An exposed phenylalanine, carried on a loop beside an aspartate, marked the site studied on the catalytic domain of a dual specificity phosphatase from Paracoccaceae. All structures and outcomes described here came from computational prediction, and none was measured in the laboratory.

The target sequence was: MSVFEIFELPIVTGRIALCPSPGSSGDYPADLRDLLHWAPALVISLTVQAELQACGAAHLGDDLVRRGIDWLHLPVPDFEVPAHMDWPRLHARMTAQFDQGHGVLIHCRGGCGRSGMLVLRAMIAAGEAPDAALARLRGVRPCAVETKAQLAWAQQG

The starting design, an 89-residue minibinder, was: MSEEARRYAERYKERMRRLARQRGPDDLAPLIDDYDEVLDEILELGEAMGTPRGSEEMQEVRRQVRAVFLREWAALAREKRRLDRRRGR

Folding the sequences together gives this model.
């Protein structure tokens, strides 16, 4: 059975989650409804545009913004790290949501390497010891963080 | 994908299935280490090929192995939960 699943962890006083791209189930409207039910305040999409189109999610940003959800599209090629991410600004935006008890949902295509590295970095920046943070994250999503480069990027905290 | 890359994909997918069978539901954490090692090996193979095409094909092999790993993990995690309920955990 095809399932779009959201993998959530508590962080500070908020929630952070990772998942595959909406549309990964083959039913984008159903995946979007599950995402909306999780009720993120901020969604960060790490999929490149071609990946969004392939999942039927070409309009994801518009669908979120229409519903009052902040959307950031920060494309990263699969198995890579961000080339030009303004981490301090992104971290501040995520922290503002966590401090309000809100949810930040991060996705890539598989909900594994790319989204895992960003979640891990957020956990480390929030003060978790790197080895413990990785173990906790992988307890929820076992494929989180797929390359040594992604691990190194996240460890910068 | 080239015929060579398809043969690599089938070999690594079968290796991942075998590792999951060998570990079982009580060894979920070690299975993640196994997955990391398989992905690292595929990455090294792609780098050793020395061409953009070879690297791209090995990235596709990694994606197929990820799909197998996640399927095997889900099955083992369900079995672990069932066993924990029977064990009173």
């Amino acid at each position: 059975m095809s399932v779009f699943e959201i993998f959530e962890l508590p962080i500070v006083t908020g929630r952070i989650a990772l998942c595959p791209s909406p549309g990964s189930s083959g039913d984008y409207p159903a995946d979007l409804r599950d995402l909306l039910h999780w009720a993120p305040a901020l969604v960060i999409s790490l999929t490149v545009q071609a990946e969004l189109q392939a999942c039927g999610a070409a309009h994801l940003g518009d669908d979120l913004v229409r519903r009052g959800i902040d959307w950031l599209h920060l494309p990263v090629p699969d198995f890579e790290v961000p080339a030009h991410m303004d981490w301090p600004r992104l971290h501040a935006r995520m922290t503002a949501q966590f401090d309000q008890g809100h949810g930040v949902l991060i996705h890539c295509r598989g909900g594994c390497g790319r989204s895992g590295m960003l979640v891990l970095r957020a956990m480390i920046a929030a003060g978790e010891a790197p080895d413990a943070a990785l173990a906790r994250l992988r307890g929820v999503r076992p494929c989180a963080v797929e390359t040594k480069a992604q691990l190194a990027w996240a460890q910068q905290g | 994908m080239s015929e060579e890359a398809r043969r690599y994909a089938e070999r690594y997918k079968e290796r991942m299935r075998r590792l999951a069978r060998q570990r079982g539901p009580d060894d979920l954490a070690p299975l993640i280490d196994d997955y990391d090692e398989v992905l690292d090996e595929i990455l090294e193979l792609g780098e050793a090929m020395g061409t953009p095409r070879g690297s791209e094909e090995m990235q596709e092999v990694r994606r197929q192995v990820r799909a197998v790993f996640l399927r095997e993990w889900a099955a083992l995690a369900r079995e672990k939960r069932r066993l924990d309920r029977r064990r009173g955990r």

In the starting model, that phenylalanine, target F79, lay against Q59, R62, R63 and R66 on the binder's third helix. R63 formed a salt bridge with target D78, and R66 with both D78 and E146. Further along the helix, F69, L70 and W73 covered the target loop from R141 to C143. On the binder's second helix, I32 touched target R138 and P142, D36 paired with R138, Y35 touched C143 and hydrogen-bonded to E146, and L39 rested against E146. Each trial was made from, and compared with, the working design, meaning the best design up to that point.

In trial 1, R66N was predicted to be strongly deleterious. Besides pairing with two target carboxylates, the binder's arginine had lain against target F79 and C112. With asparagine, the binder could not be placed reliably on the target, presumably because a short, neutral amide supplied neither the reach nor the charge. R66 was retained.

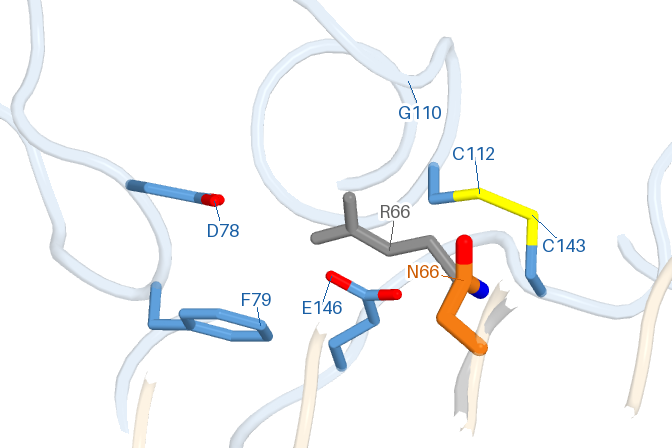
R66N laid onto the working design's pose near target D78, F79, C112 and E146, with the old side chain in gray, the new one in orange and target residues in blue. Here and below, any dashes link polar atoms that lie close in one sampled model; the text goes by what most predictions agree on, which may be fewer bonds.

Trial 2 introduced R62F, which was expected to enhance affinity greatly. The arginine had touched only target F79, whereas the phenylalanine lay against both F79 and E146. An aromatic ring probably made a better nonpolar partner for the target's ring. The gain came even though binder Y35 lost its hydrogen bond to E146, L39 its contact with E146, and R66 its salt bridge with D78. This variant became the working design.

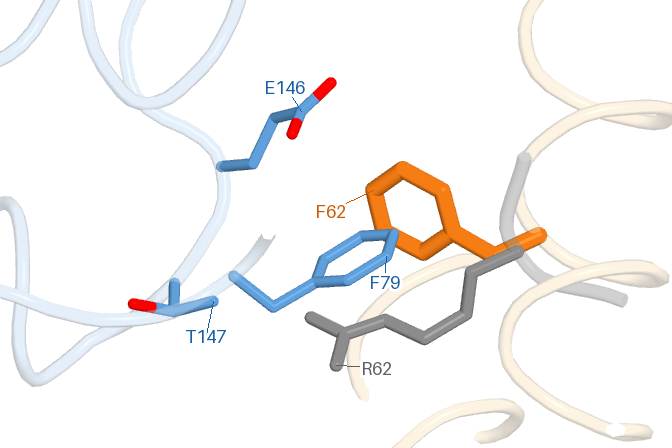
R62F with target F79, E146 and T147.

In trial 3, I32D and W73M together were computed to be highly unfavorable. I32, on helix 2, had touched target R138 and P142, while W73, on helix 3, had also met P142. No dependable complex emerged for the variant. A carboxylate at a nonpolar contact and the loss of a broad ring against the proline were both plausible causes, but the trial could not separate them. Both edits were dropped.

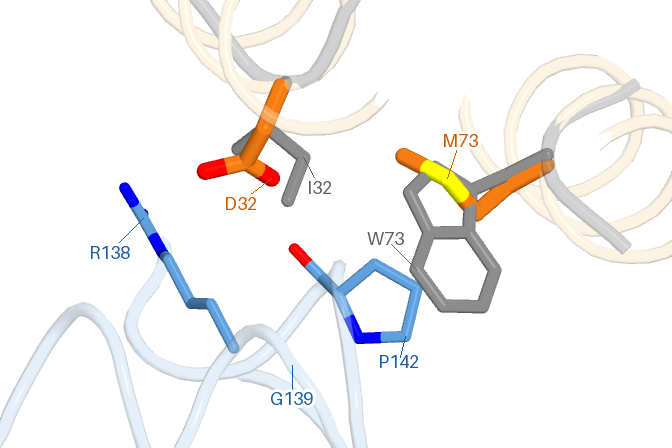
I32D and W73M superimposed on the working design's pose, with target R138, G139 and P142.

F69L, in trial 4, was expected to reduce affinity. The phenylalanine on helix 3 had spanned target P142 and C143, but leucine reached only P142. Binder L70 picked up a contact with the proline, which apparently did not make up for the missing ring. The working design kept F69.

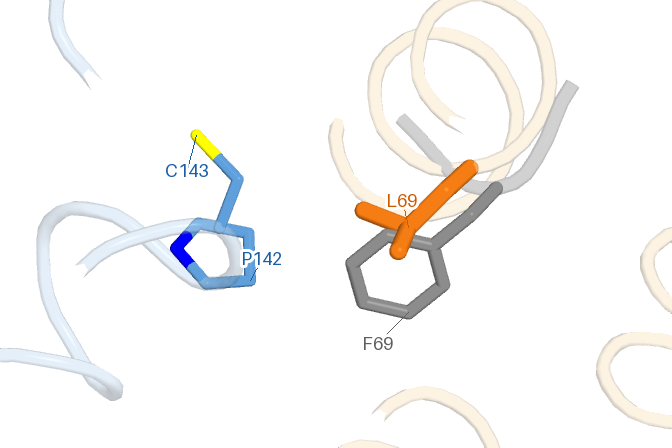
F69L beside target P142 and C143.

Trial 5 tested the neighboring edit L70F, which was predicted to be severely deleterious. In the working design, the leucine rested on target C143; with phenylalanine, the binding arrangement became uncertain. Because both side chains are hydrophobic, the likely difficulty was fitting a larger, rigid ring against the loop. The edit was discarded.

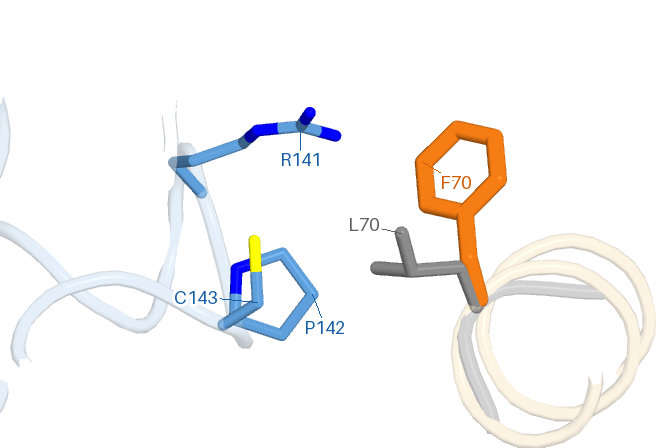
L70F laid onto the working design's pose, with target R141, P142 and C143.

In trial 6, the combination of M49L and A75E was predicted to be neutral. Neither position 49 on helix 2 nor position 75 on helix 3 made persistent contact with the target, before or after editing. Binder L70 gained a contact with target P142 without evident benefit, and neither edit was carried forward.

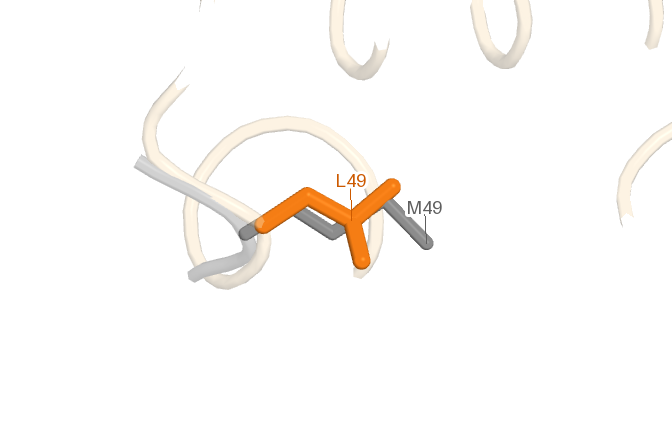
M49L, with no target residue near enough to be drawn.

Q59R, the edit in trial 7, was expected to leave affinity essentially unchanged. Glutamine and arginine at this helix 3 position both lay against target F79. Each can offer methylene groups to a ring, and the added charge found no new partner, which may explain their equivalence. Q59 stayed in place.

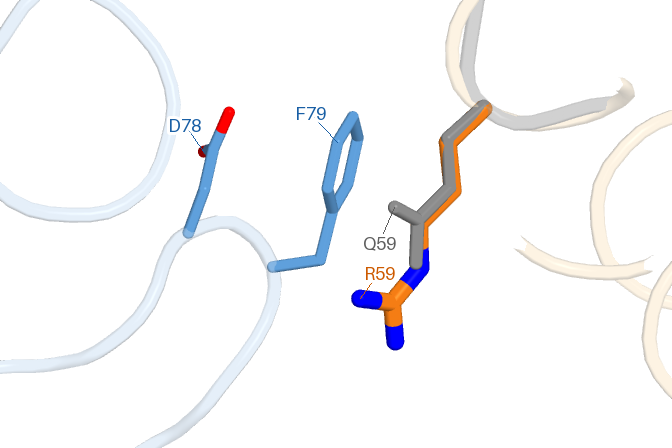
Q59R near target D78 and F79.

In trial 8, L70P was computed to be very unfavorable. The edit removed the leucine that had touched target C143, and the prediction no longer settled on a credible complex. Proline lacks the backbone amide hydrogen needed for regular helical bonding, so it may also have distorted the stretch of helix 3 carrying R66, F69 and W73. It was not adopted.

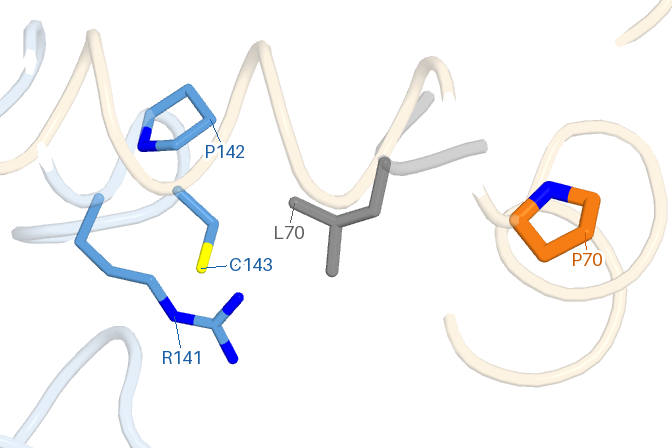
L70P superimposed on the working design's pose beside target R141, P142 and C143.

Trial 9 examined R66A, which was expected to reduce affinity sharply. In the working design, R66 lay along target C112 and C143 and formed a salt bridge with E146. Alanine, like asparagine earlier, left the binder without a reliable placement. Together, the two results suggested a need for arginine's length, its charge or both, and R66 was again retained.

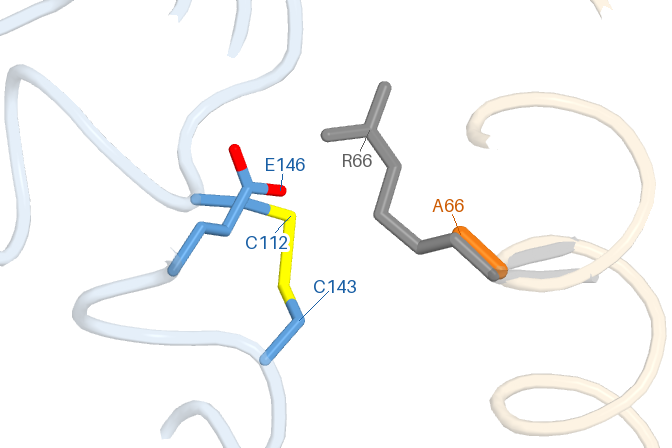
R66A laid onto the working design's pose, with target C112, C143 and E146.

In trial 10, L70Q was expected to hurt considerably. Where leucine had sat against target C143, glutamine only grazed G110, C112, R141 and C143. Binder R66 also exchanged its packing against C143 for packing against E146. Glutamine is close to leucine in size and is comfortable in helices, so its polarity was the likelier problem. The working design was unchanged.

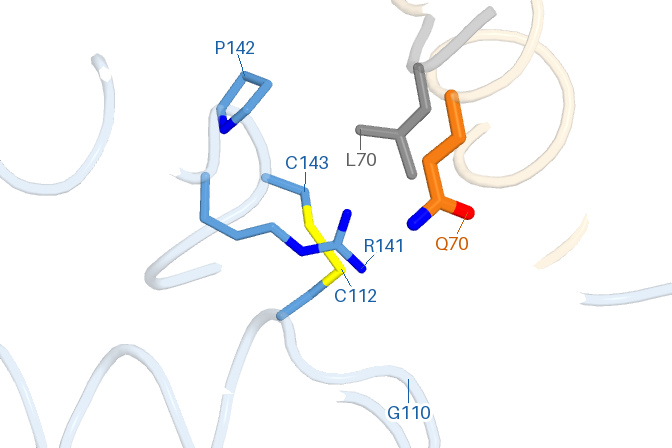
L70Q among target G110, C112, R141, P142 and C143.

Trial 11 combined D33A and S55R, and the pair was predicted to be beneficial. Neither position 33 on helix 2 nor position 55 on helix 3 engaged the target consistently in either design, so the contacts did not explain the gain. Both new residues favor helices more than those they replaced, and both edits made the binder's net charge more positive, but any such effect remained conjecture. Neither edit could be credited alone, and both entered the working design.

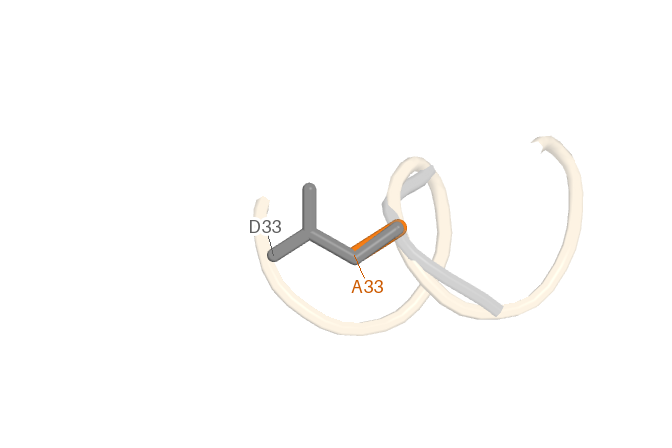
D33A, with no target residue within drawing distance.

In trial 12, I32Y with F69Y was computed to be strongly unfavorable. Y32 kept contact with target R138 and added a hydrogen bond to it, but lost P142. Y69 stayed on target P142 and hydrogen-bonded to its backbone, but lost C143. The new hydrogen bonds seemed a poor exchange for the nonpolar fit around this loop, although the share of each edit was unknown. Neither was kept.

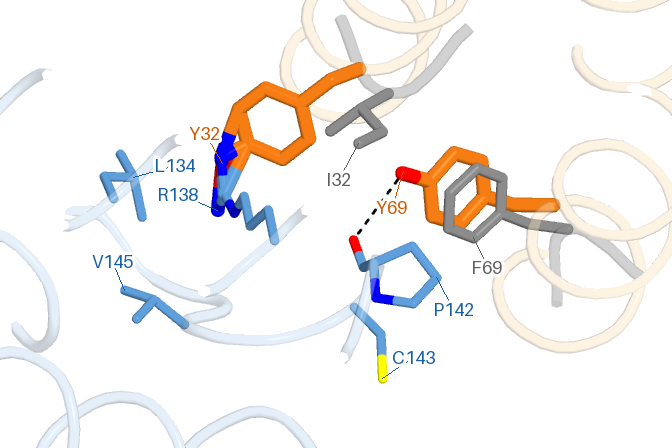
I32Y and F69Y with target L134, R138, P142, C143 and V145.

F62Y and L70R, paired in trial 13, were predicted to be highly deleterious. F62 had lain against target F79 and E146, and L70 against C143, but the variant gave no trustworthy arrangement of the two proteins. The earlier results at position 70 cast suspicion on the long, charged arginine, yet a cost from the tyrosine hydroxyl could not be excluded. The pair was set aside.

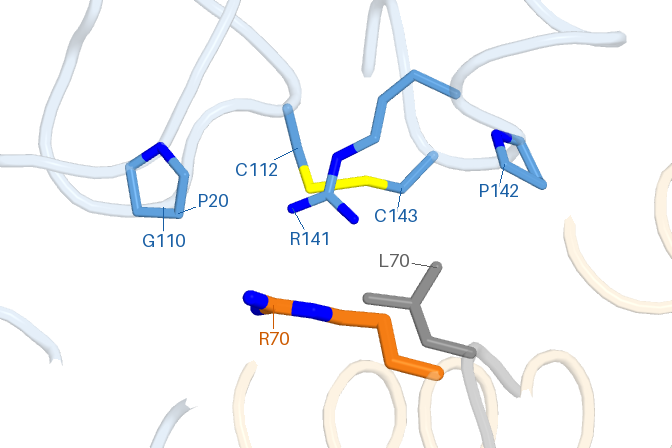
L70R near target G110, C112, R141, P142 and C143.

In trial 14, F62L was predicted to be neutral. Leucine preserved the contact with target F79 but not that with E146, and binder L43, on helix 2, lost the contact it made with F79 in the working design. Since leucine did about as well as phenylalanine, which had far surpassed arginine, hydrophobicity appeared to matter more here than aromaticity. The working design kept F62.

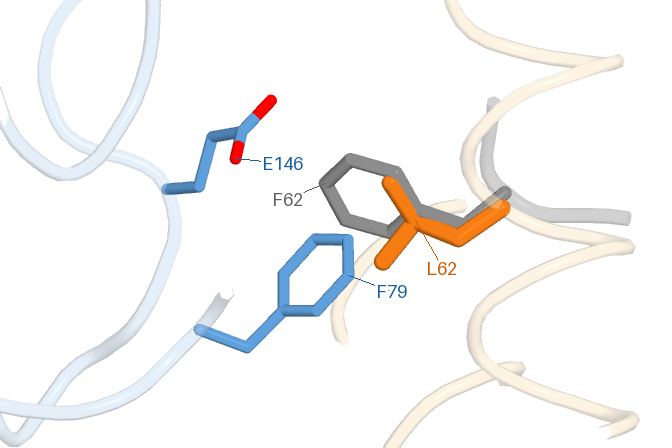
F62L beside target F79 and E146.

Trial 15 joined F62M with R63K, a combination expected to reduce affinity. M62 touched target F79 but not E146, while K63 touched F79 without reproducing the arginine's salt bridge to D78. Elsewhere in the binder, Y35 regained its hydrogen bond to E146, L43 traded F79 for target T147, and R66 lost contact with C143. Given the tolerance of leucine at position 62, the missing salt bridge was a reasonable explanation, but neither edit was tested alone. Neither was carried forward.

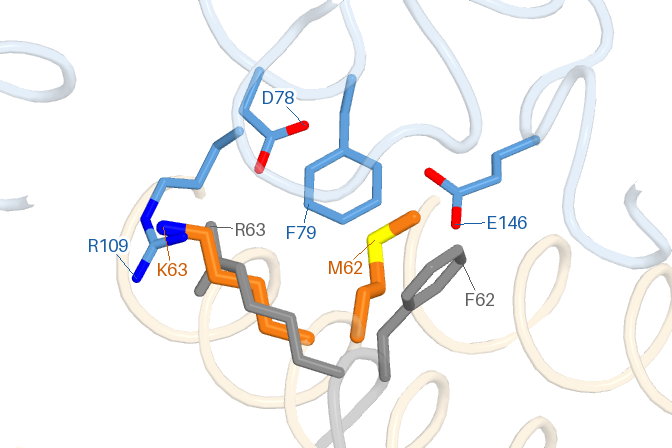
F62M and R63K with target D78, F79, R109 and E146.

The best design overall was the one from trial 11, which carried D33A, S55R and R62F. Its interface was modelled with confidence, and its predicted binding was far more favorable than that of the starting design.

Its sequence was: MSEEARRYAERYKERMRRLARQRGPDDLAPLIADYDEVLDEILELGEAMGTPRGREEMQEVFRQVRAVFLREWAALAREKRRLDRRRGR

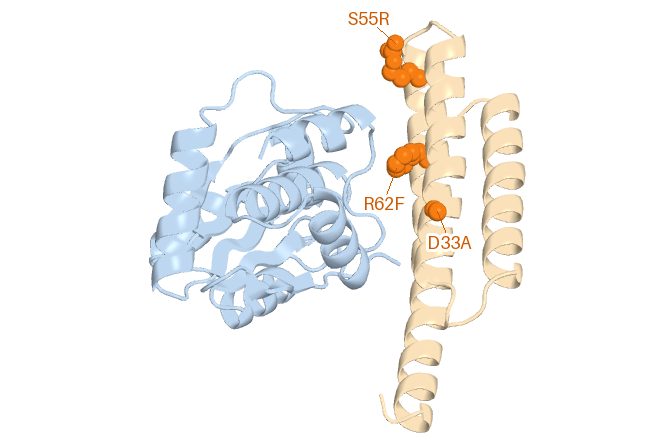
The whole final complex, with the target in pale blue, the binder in pale orange and the side chains that differ from the start as orange spheres.

Taken together, the predictions favored a binder whose third helix combined nonpolar packing with well-placed arginines. Target F79 was best met by a hydrophobic residue at binder position 62, either phenylalanine or leucine, while position 59 accepted glutamine or arginine. Arginine was favored at position 66, where it lay along target C112 and C143 and paired with E146, and more tentatively at position 63, opposite D78. Against target P142 and C143, the preferred residues were phenylalanine at position 69 and leucine at position 70. Binder I32 and W73 completed this patch, although their support came only from paired edits, and the contacts of Y35, D36 and L43 were not tested directly. The predictions argued against arginine at position 62, short side chains at 66, a smaller side chain at 69, and an aromatic, polar or helix-breaking residue at 70. They also cautioned against giving up nonpolar contact with target P142 and C143 in return for extra hydrogen bonds.